Editing a minibinder against a DUF3795 protein

The target is a DUF3795 domain-containing protein from Uliginosibacterium sp.

Target sequence: MNKELIAYCGLYCGGCRVYQATQAGKPEHYEDGSPMVCTGCRSLGPVAAWCDTQCAIKQCCRDRGVDNCLACDDNPCDKMTGFMQDPAYPYHLEVQDNMTRLREIGPDAWVRAMEARYRCKACAQTFNWFERTCSACGQPTP

Starting minibinder: SVEREIEELLRLVDGDASDEELRRRFFDFLRRHFPDEAEFYEALVDQIISSGYSARQIVRVFLIFALRRVRRQQ

Every structure and binding outcome here comes from computer prediction rather than measurement.

Q: What do Y41W and I58V do to the starting binder?

A: Together they are predicted to boost binding. The binder's loop residue Tyr41 only grazes the target, while the broader Trp41 rests against target Thr39 and Gly45. In helix 4, shortening Ile58 to valine gives up contact with target Pro35. Elsewhere, binder Ile48 reaches target Val37, binder Tyr53 meets His29, and binder Gln57 hydrogen bonds to the Gly33 backbone, though binder Phe40 leaves Met1. Either edit could be responsible, and both enter the baseline, the best design so far.

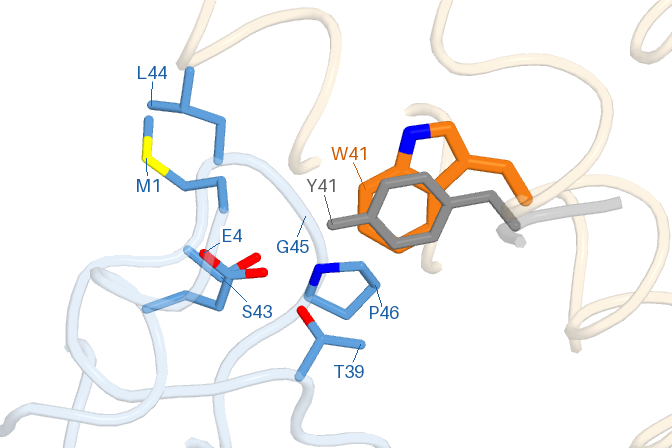
Y41W near target Thr39, Ser43, Leu44 and Gly45, with the old side chain gray, the new one orange and target residues blue. Throughout, dashed lines are the polar contacts of just the one model drawn; only those that persist from model to model count as bonds in the text.

Q: How does the binder respond to Q57D, F62M and R69D, all in helix 4?

A: This round is predicted to diminish binding sharply, so the baseline stays. Beforehand, Gln57 bonds to the target's Gly33 backbone, Phe62 covers target Val37 and Pro46, and Arg69 lies against target Leu44. The variant cannot be placed reliably, so its contacts are unknown. Losing an aromatic ring and adding negative charges near nonpolar residues are both plausible costs.

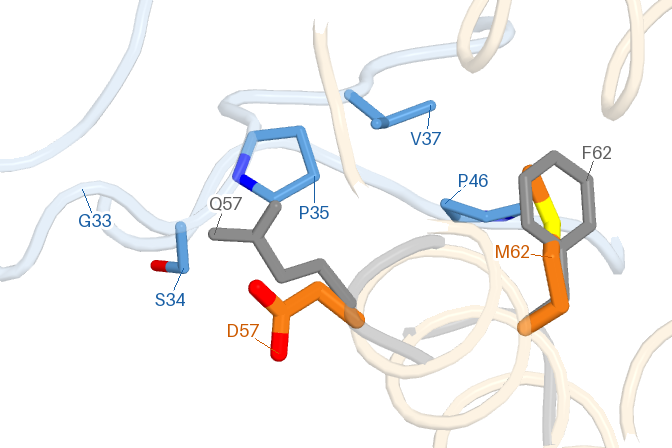
Q57D and F62M laid onto the baseline's pose, near target Gly33, Pro35, Val37 and Pro46.

Q: What happens with I48T alone?

A: The edit is predicted to greatly diminish binding and is dropped. Ile48, in binder helix 3, nestles against target Gly25, Pro27 and Val37. No dependable binding arrangement emerges for the variant. Threonine is branched like isoleucine but is shorter and carries a hydroxyl, so it probably fills this nonpolar patch poorly.

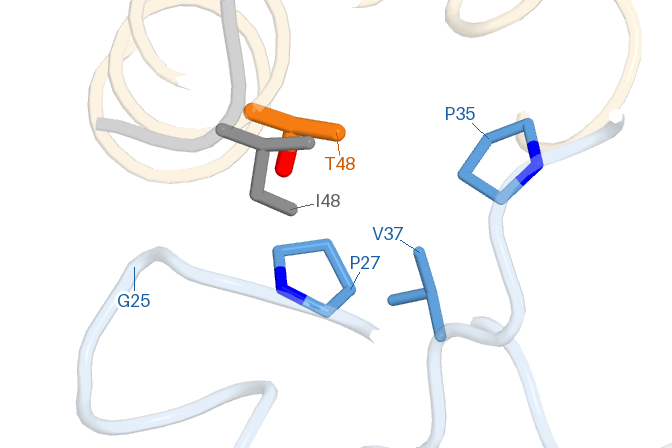
I48T beside target Gly25, Pro27, Pro35 and Val37.

Q: What about F65S, in helix 4?

A: Serine here is predicted to boost binding, and it joins the baseline. Phe65 spreads across target Gly45, Pro46, Val47 and Asp52. Ser65 keeps only Pro46 as a packing partner but adds a hydrogen bond to the Gly45 backbone, which a phenylalanine side chain cannot make. Binder Arg72 also settles against target Arg62. The new bond may outweigh the lost surface.

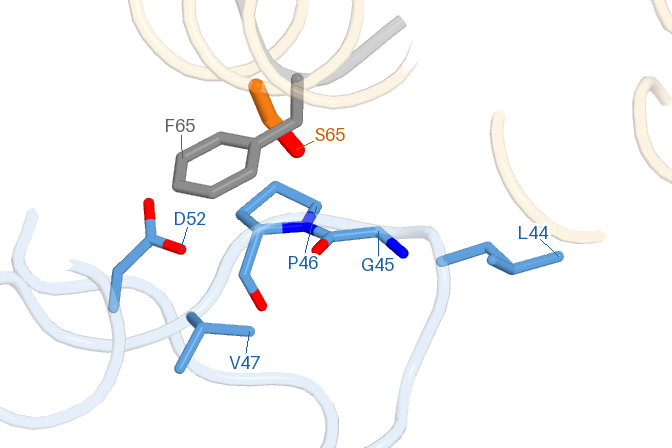
F65S with target Gly45, Pro46, Val47 and Asp52.

Q: How does Q47M fare?

A: Predicted binding is essentially unchanged, and the edit is not kept. Gln47 in binder helix 3 just brushes target Gly25, while methionine makes fuller contact. Glycine offers no side chain to bury, which may be why this adds so little.

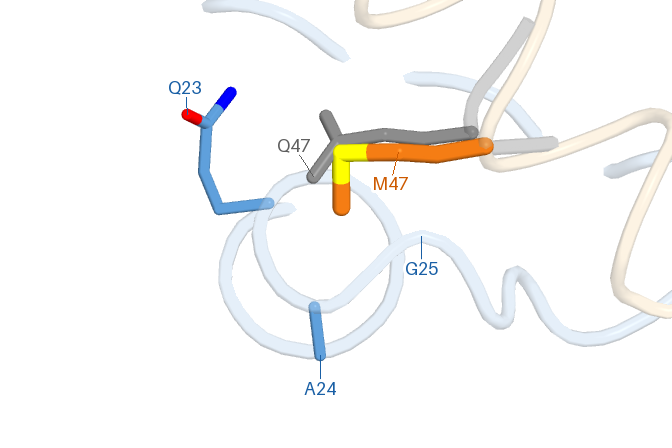
Q47M next to target Gln23, Ala24 and Gly25.

Q: What comes of combining D36E, I48T and Y53F?

A: The combination is predicted to diminish binding severely and is set aside. Binder loop position 36 has no lasting target contact with either residue. Thr48 meets target Pro35 in place of Gly25, Pro27 and Val37. In the loop after helix 3, Phe53 preserves the ring contacts of Tyr53 but loses its hydrogen bonds to the backbone of target Pro27 and Glu28. Binder Ser51 also lets go of target Gly25 and Lys26. Since I48T is costly alone, the share of the other edits is unclear.

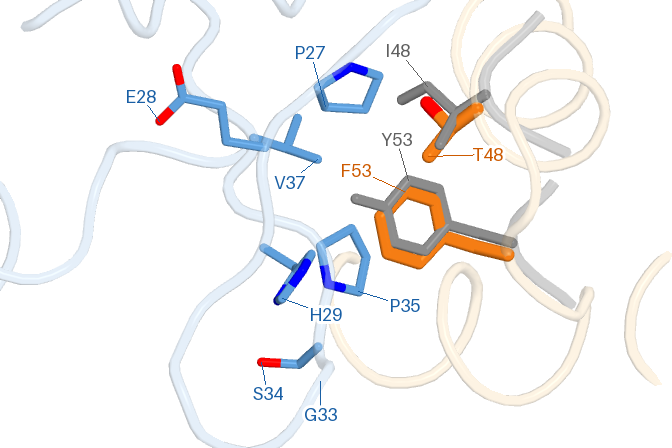
Y53F and I48T among target Pro27, Glu28, His29, Pro35 and Val37.

Q: Where do Q57M and V61Y lead?

A: They are predicted to strongly diminish binding, and neither is retained. In helix 4 of the baseline, Gln57 bonds to the target's Gly33 backbone and Val61 fits among target Pro35, Val37 and Pro46. The variant's placement is uncertain. Methionine lacks glutamine's amide, and tyrosine may be too bulky for the valine's space, but this round cannot separate those explanations.

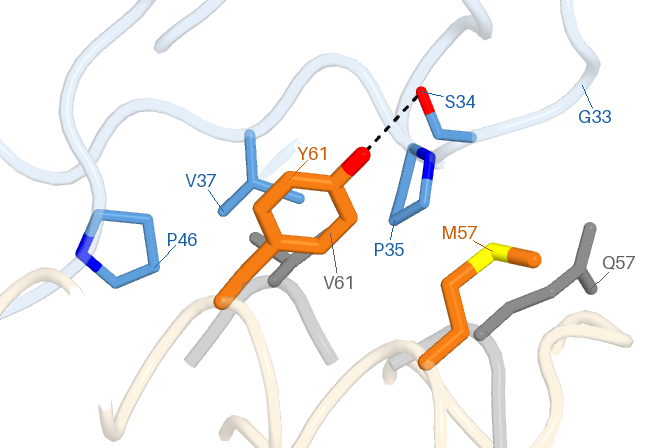
V61Y and Q57M with target Gly33, Pro35, Val37 and Pro46.

Q: What is the effect of V45A, in helix 3?

A: Binding is predicted to hold about level, and the baseline keeps Val45. Neither side chain consistently touches the target, which probably explains the tolerance. Elsewhere, binder Gln47 gains contact with target Gly25 while binder Phe62 loses Val37.

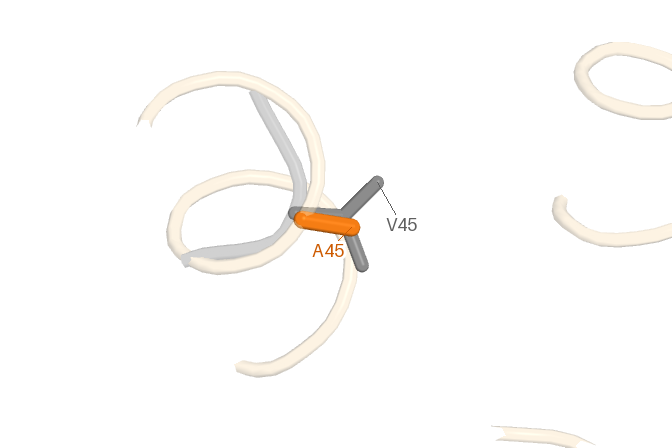
V45A, with no target residue near enough to draw.

Q: How do Q47M and I48T behave as a pair?

A: The pair is predicted to diminish binding steeply and is discarded. Met47 again lies against target Gly25, while Thr48 retains only Pro27 from the patch that isoleucine covers. Because Q47M alone is neutral on this baseline, I48T is the likely cause, and extra contact next door does not make up for it.

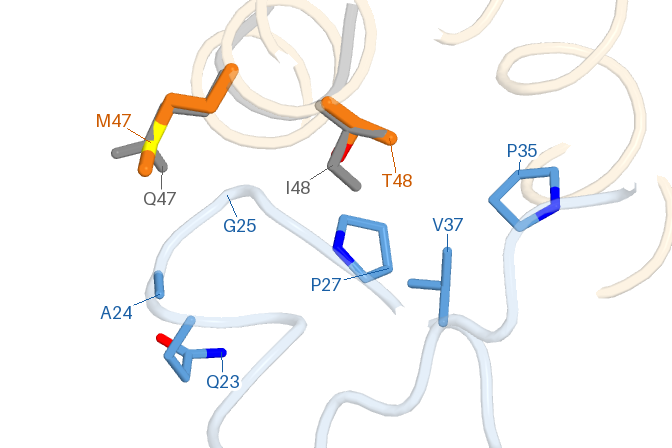
I48T and Q47M near target Ala24, Gly25, Pro27 and Val37.

Q: What follows from S51T and Y53F?

A: These edits are predicted to greatly diminish binding, leaving the baseline in place. In helix 3, Thr51 behaves like Ser51, bonding to the target's Gly25 backbone and touching Lys26. Phe53 still sits against target Pro27, His29 and Pro35, but the bonds to the Pro27 and Glu28 backbone disappear. A new bond from binder Gln47 to the target's Ala24 backbone does not compensate. The missing tyrosine hydroxyl is the leading suspect, although S51T may contribute.

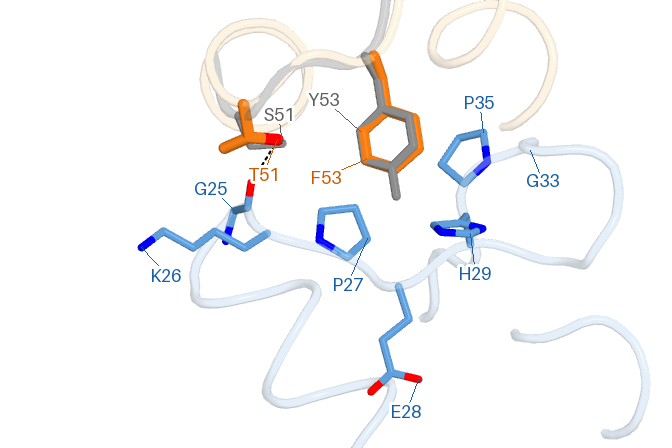
Y53F and S51T alongside target Gly25, Lys26, Pro27, Glu28 and His29.

Q: And Q47M, I48T and Y53F together?

A: This set is predicted to diminish binding by a wide margin and is not adopted. The binder shifts on the target. Met47 meets target Gly25, but Thr48 only skims Pro27 and Pro35, and Phe53 lacks tyrosine's bonds to the target backbone. Binder Ser51 loses its hold on Gly25 and Lys26 too, suggesting that positions 48 and 53 help seat their neighbors.

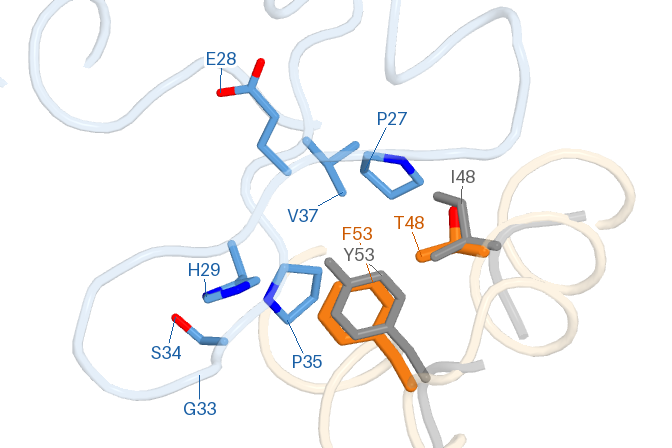
Y53F and I48T with target Pro27, Glu28, His29 and Pro35.

Q: What do F40V, L44G and I48Q bring?

A: They are predicted to sharply diminish binding, so none carries forward. In the baseline, loop residue Phe40 makes no stable target contact, binder Leu44 leans on target Thr22, and Ile48 covers the patch around target Pro27. The variant yields no trustworthy complex. Glycine removes a side chain and may loosen helix 3, while glutamine puts a polar group where threonine also fares badly.

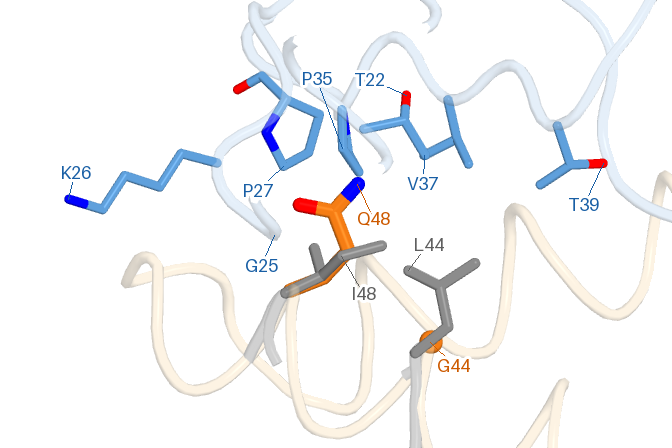
I48Q and L44G laid onto the baseline's pose, near target Thr22, Gly25, Pro27 and Val37.

Q: How does a round with W41L, Q47L and R72A turn out?

A: It is predicted to diminish binding, and the baseline stands. Leu41 gives up tryptophan's contact with target Thr39 and hardly reaches Gly45, while Leu47 settles on target Gly25. Ala72, in helix 4, removes a positive charge close to target Arg62, but also most of the contact with it. Binder Glu37 and Arg69 gain interactions with target Leu44, and binder Arg68 with Thr53. These mixed changes do not single out a cause.

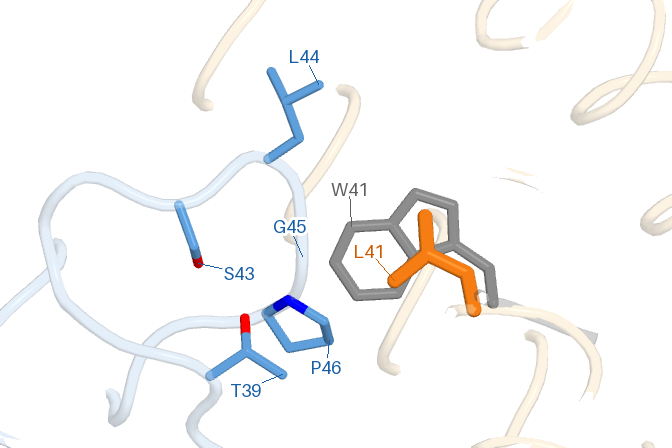
W41L beside target Thr39, Leu44 and Gly45.

Q: What about S51R with V61F?

A: The two are predicted to diminish binding heavily and are left behind. They replace compact binder residues, Ser51 at target Gly25 and Lys26, and Val61 among target Pro35, Val37 and Pro46. The resulting complex is too uncertain to read contacts from. Crowding is plausible and would fit the V61Y round, though neither aromatic replacement is tested alone.

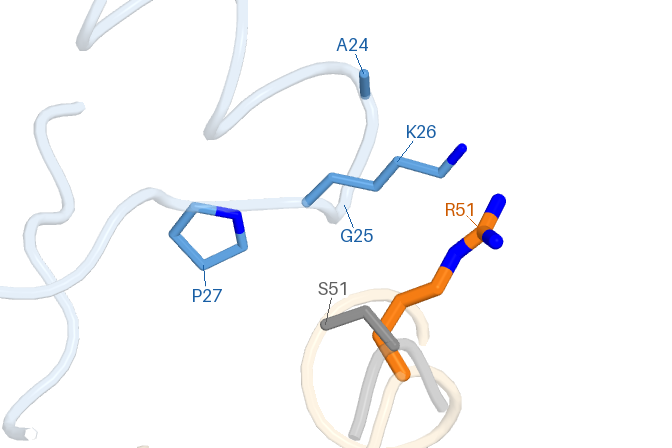
S51R near target Ala24, Gly25, Lys26 and Pro27.

Q: What does Y53M do on its own?

A: Methionine here is predicted to diminish binding severely, so the baseline keeps Tyr53. Met53 still touches target Pro27 and Pro35, but it loses His29 and the hydrogen bonds to the Pro27 and Glu28 backbone. Binder Ile48, Ser51 and Gln57 also lose their respective contacts with target Val37, Lys26 and Gly33. Together with the Y53F rounds, this suggests that nonpolar contact is not enough here without tyrosine's hydroxyl.

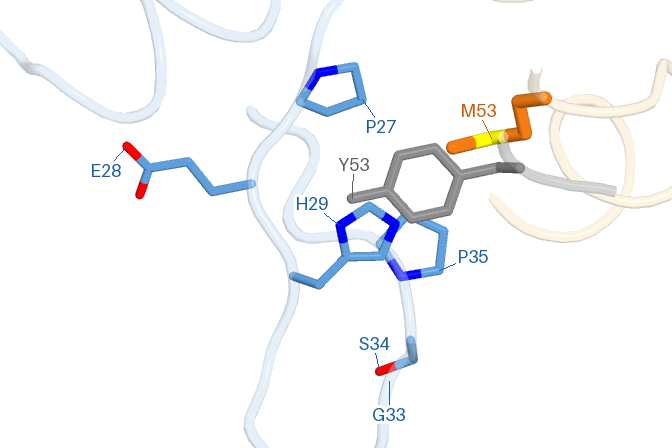
Y53M among target Pro27, Glu28, His29, Gly33 and Pro35.

Q: What happens with W41N, F62V and S65Y?

A: The trio is predicted to boost binding and becomes the baseline. Tyr65 bonds to the target's Gly45 backbone, as serine does, and regains phenylalanine's spread over Gly45, Pro46, Val47 and Asp52. Val62 keeps target Pro46 but loses Val37, and Asn41 has no lasting contact. Binder Phe40 now covers target Thr39 and Pro46, perhaps standing in for Trp41, and binder Arg68 meets Thr53. Binder Ile48 and Val61 both lose target Val37, and Val61 also leaves Pro46. Tyrosine's blend of bonding and packing is an appealing explanation, but no edit is isolated.

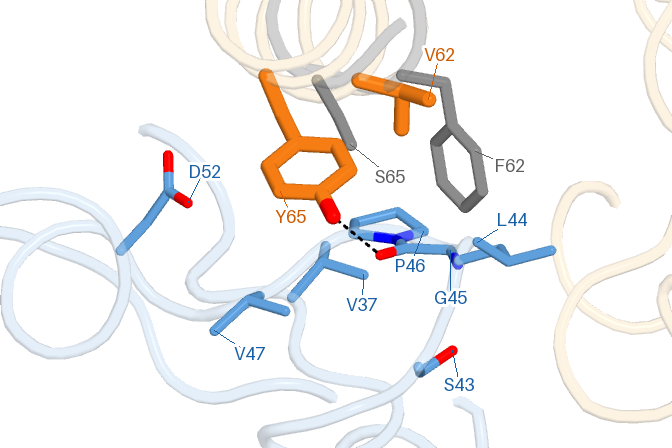
S65Y and F62V near target Val37, Gly45, Pro46, Val47 and Asp52.

This last baseline is the best design overall. It differs from the start by Y41N, I58V, F62V and F65Y, and it is predicted to bind far better, with a confidently modelled interface.

Final minibinder: SVEREIEELLRLVDGDASDEELRRRFFDFLRRHFPDEAEFNEALVDQIISSGYSARQVVRVVLIYALRRVRRQQ

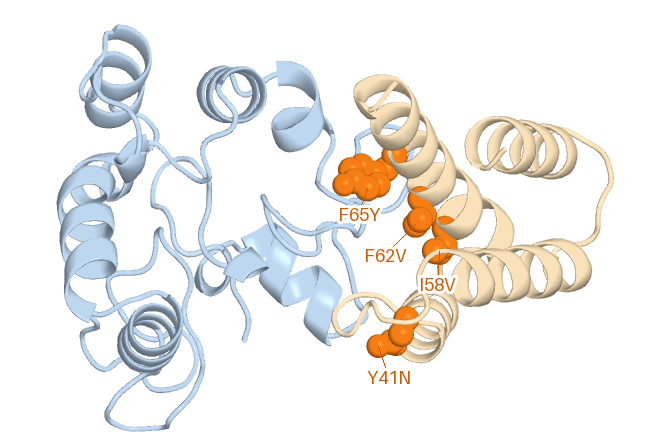
The whole final complex, with the target pale blue, the binder pale orange and the side chains that differ from the start as orange spheres.

Against this target, the predictions favor a binder that covers the proline-containing loops and hydrogen bonds to their exposed backbone. The clearest evidence is at binder positions 48 and 53, where single edits bring large predicted losses. Position 48 favors a nonpolar side chain like isoleucine against target Gly25 and Pro27. Position 53 favors tyrosine, with its ring on target Pro27, His29 and Pro35 and its hydroxyl available to the Pro27 and Glu28 backbone. At binder position 65, the favored side chains carry a hydroxyl that can reach the target's Gly45 backbone: serine helps on its own, and the best design uses tyrosine, which adds broad packing.

The supporting positions are less certain, because none is edited alone. The best design has compact residues at Ser51 and Val61, an amide at Gln57 for the target's Gly33 backbone, and nonpolar contacts from its own Phe40, Leu44 and Val62. Its Arg68 and Arg72 form salt bridges with target Asp52. Binder positions 45 and 47 tolerate the single edits tried, and position 41 need not touch the target at all.

The predictions argue most clearly against polar residues at binder position 48 and against replacing Tyr53. More tentatively, they disfavor aromatic rings at 61, arginine at 51, glycine at 44, and negative charges at 57 and 69.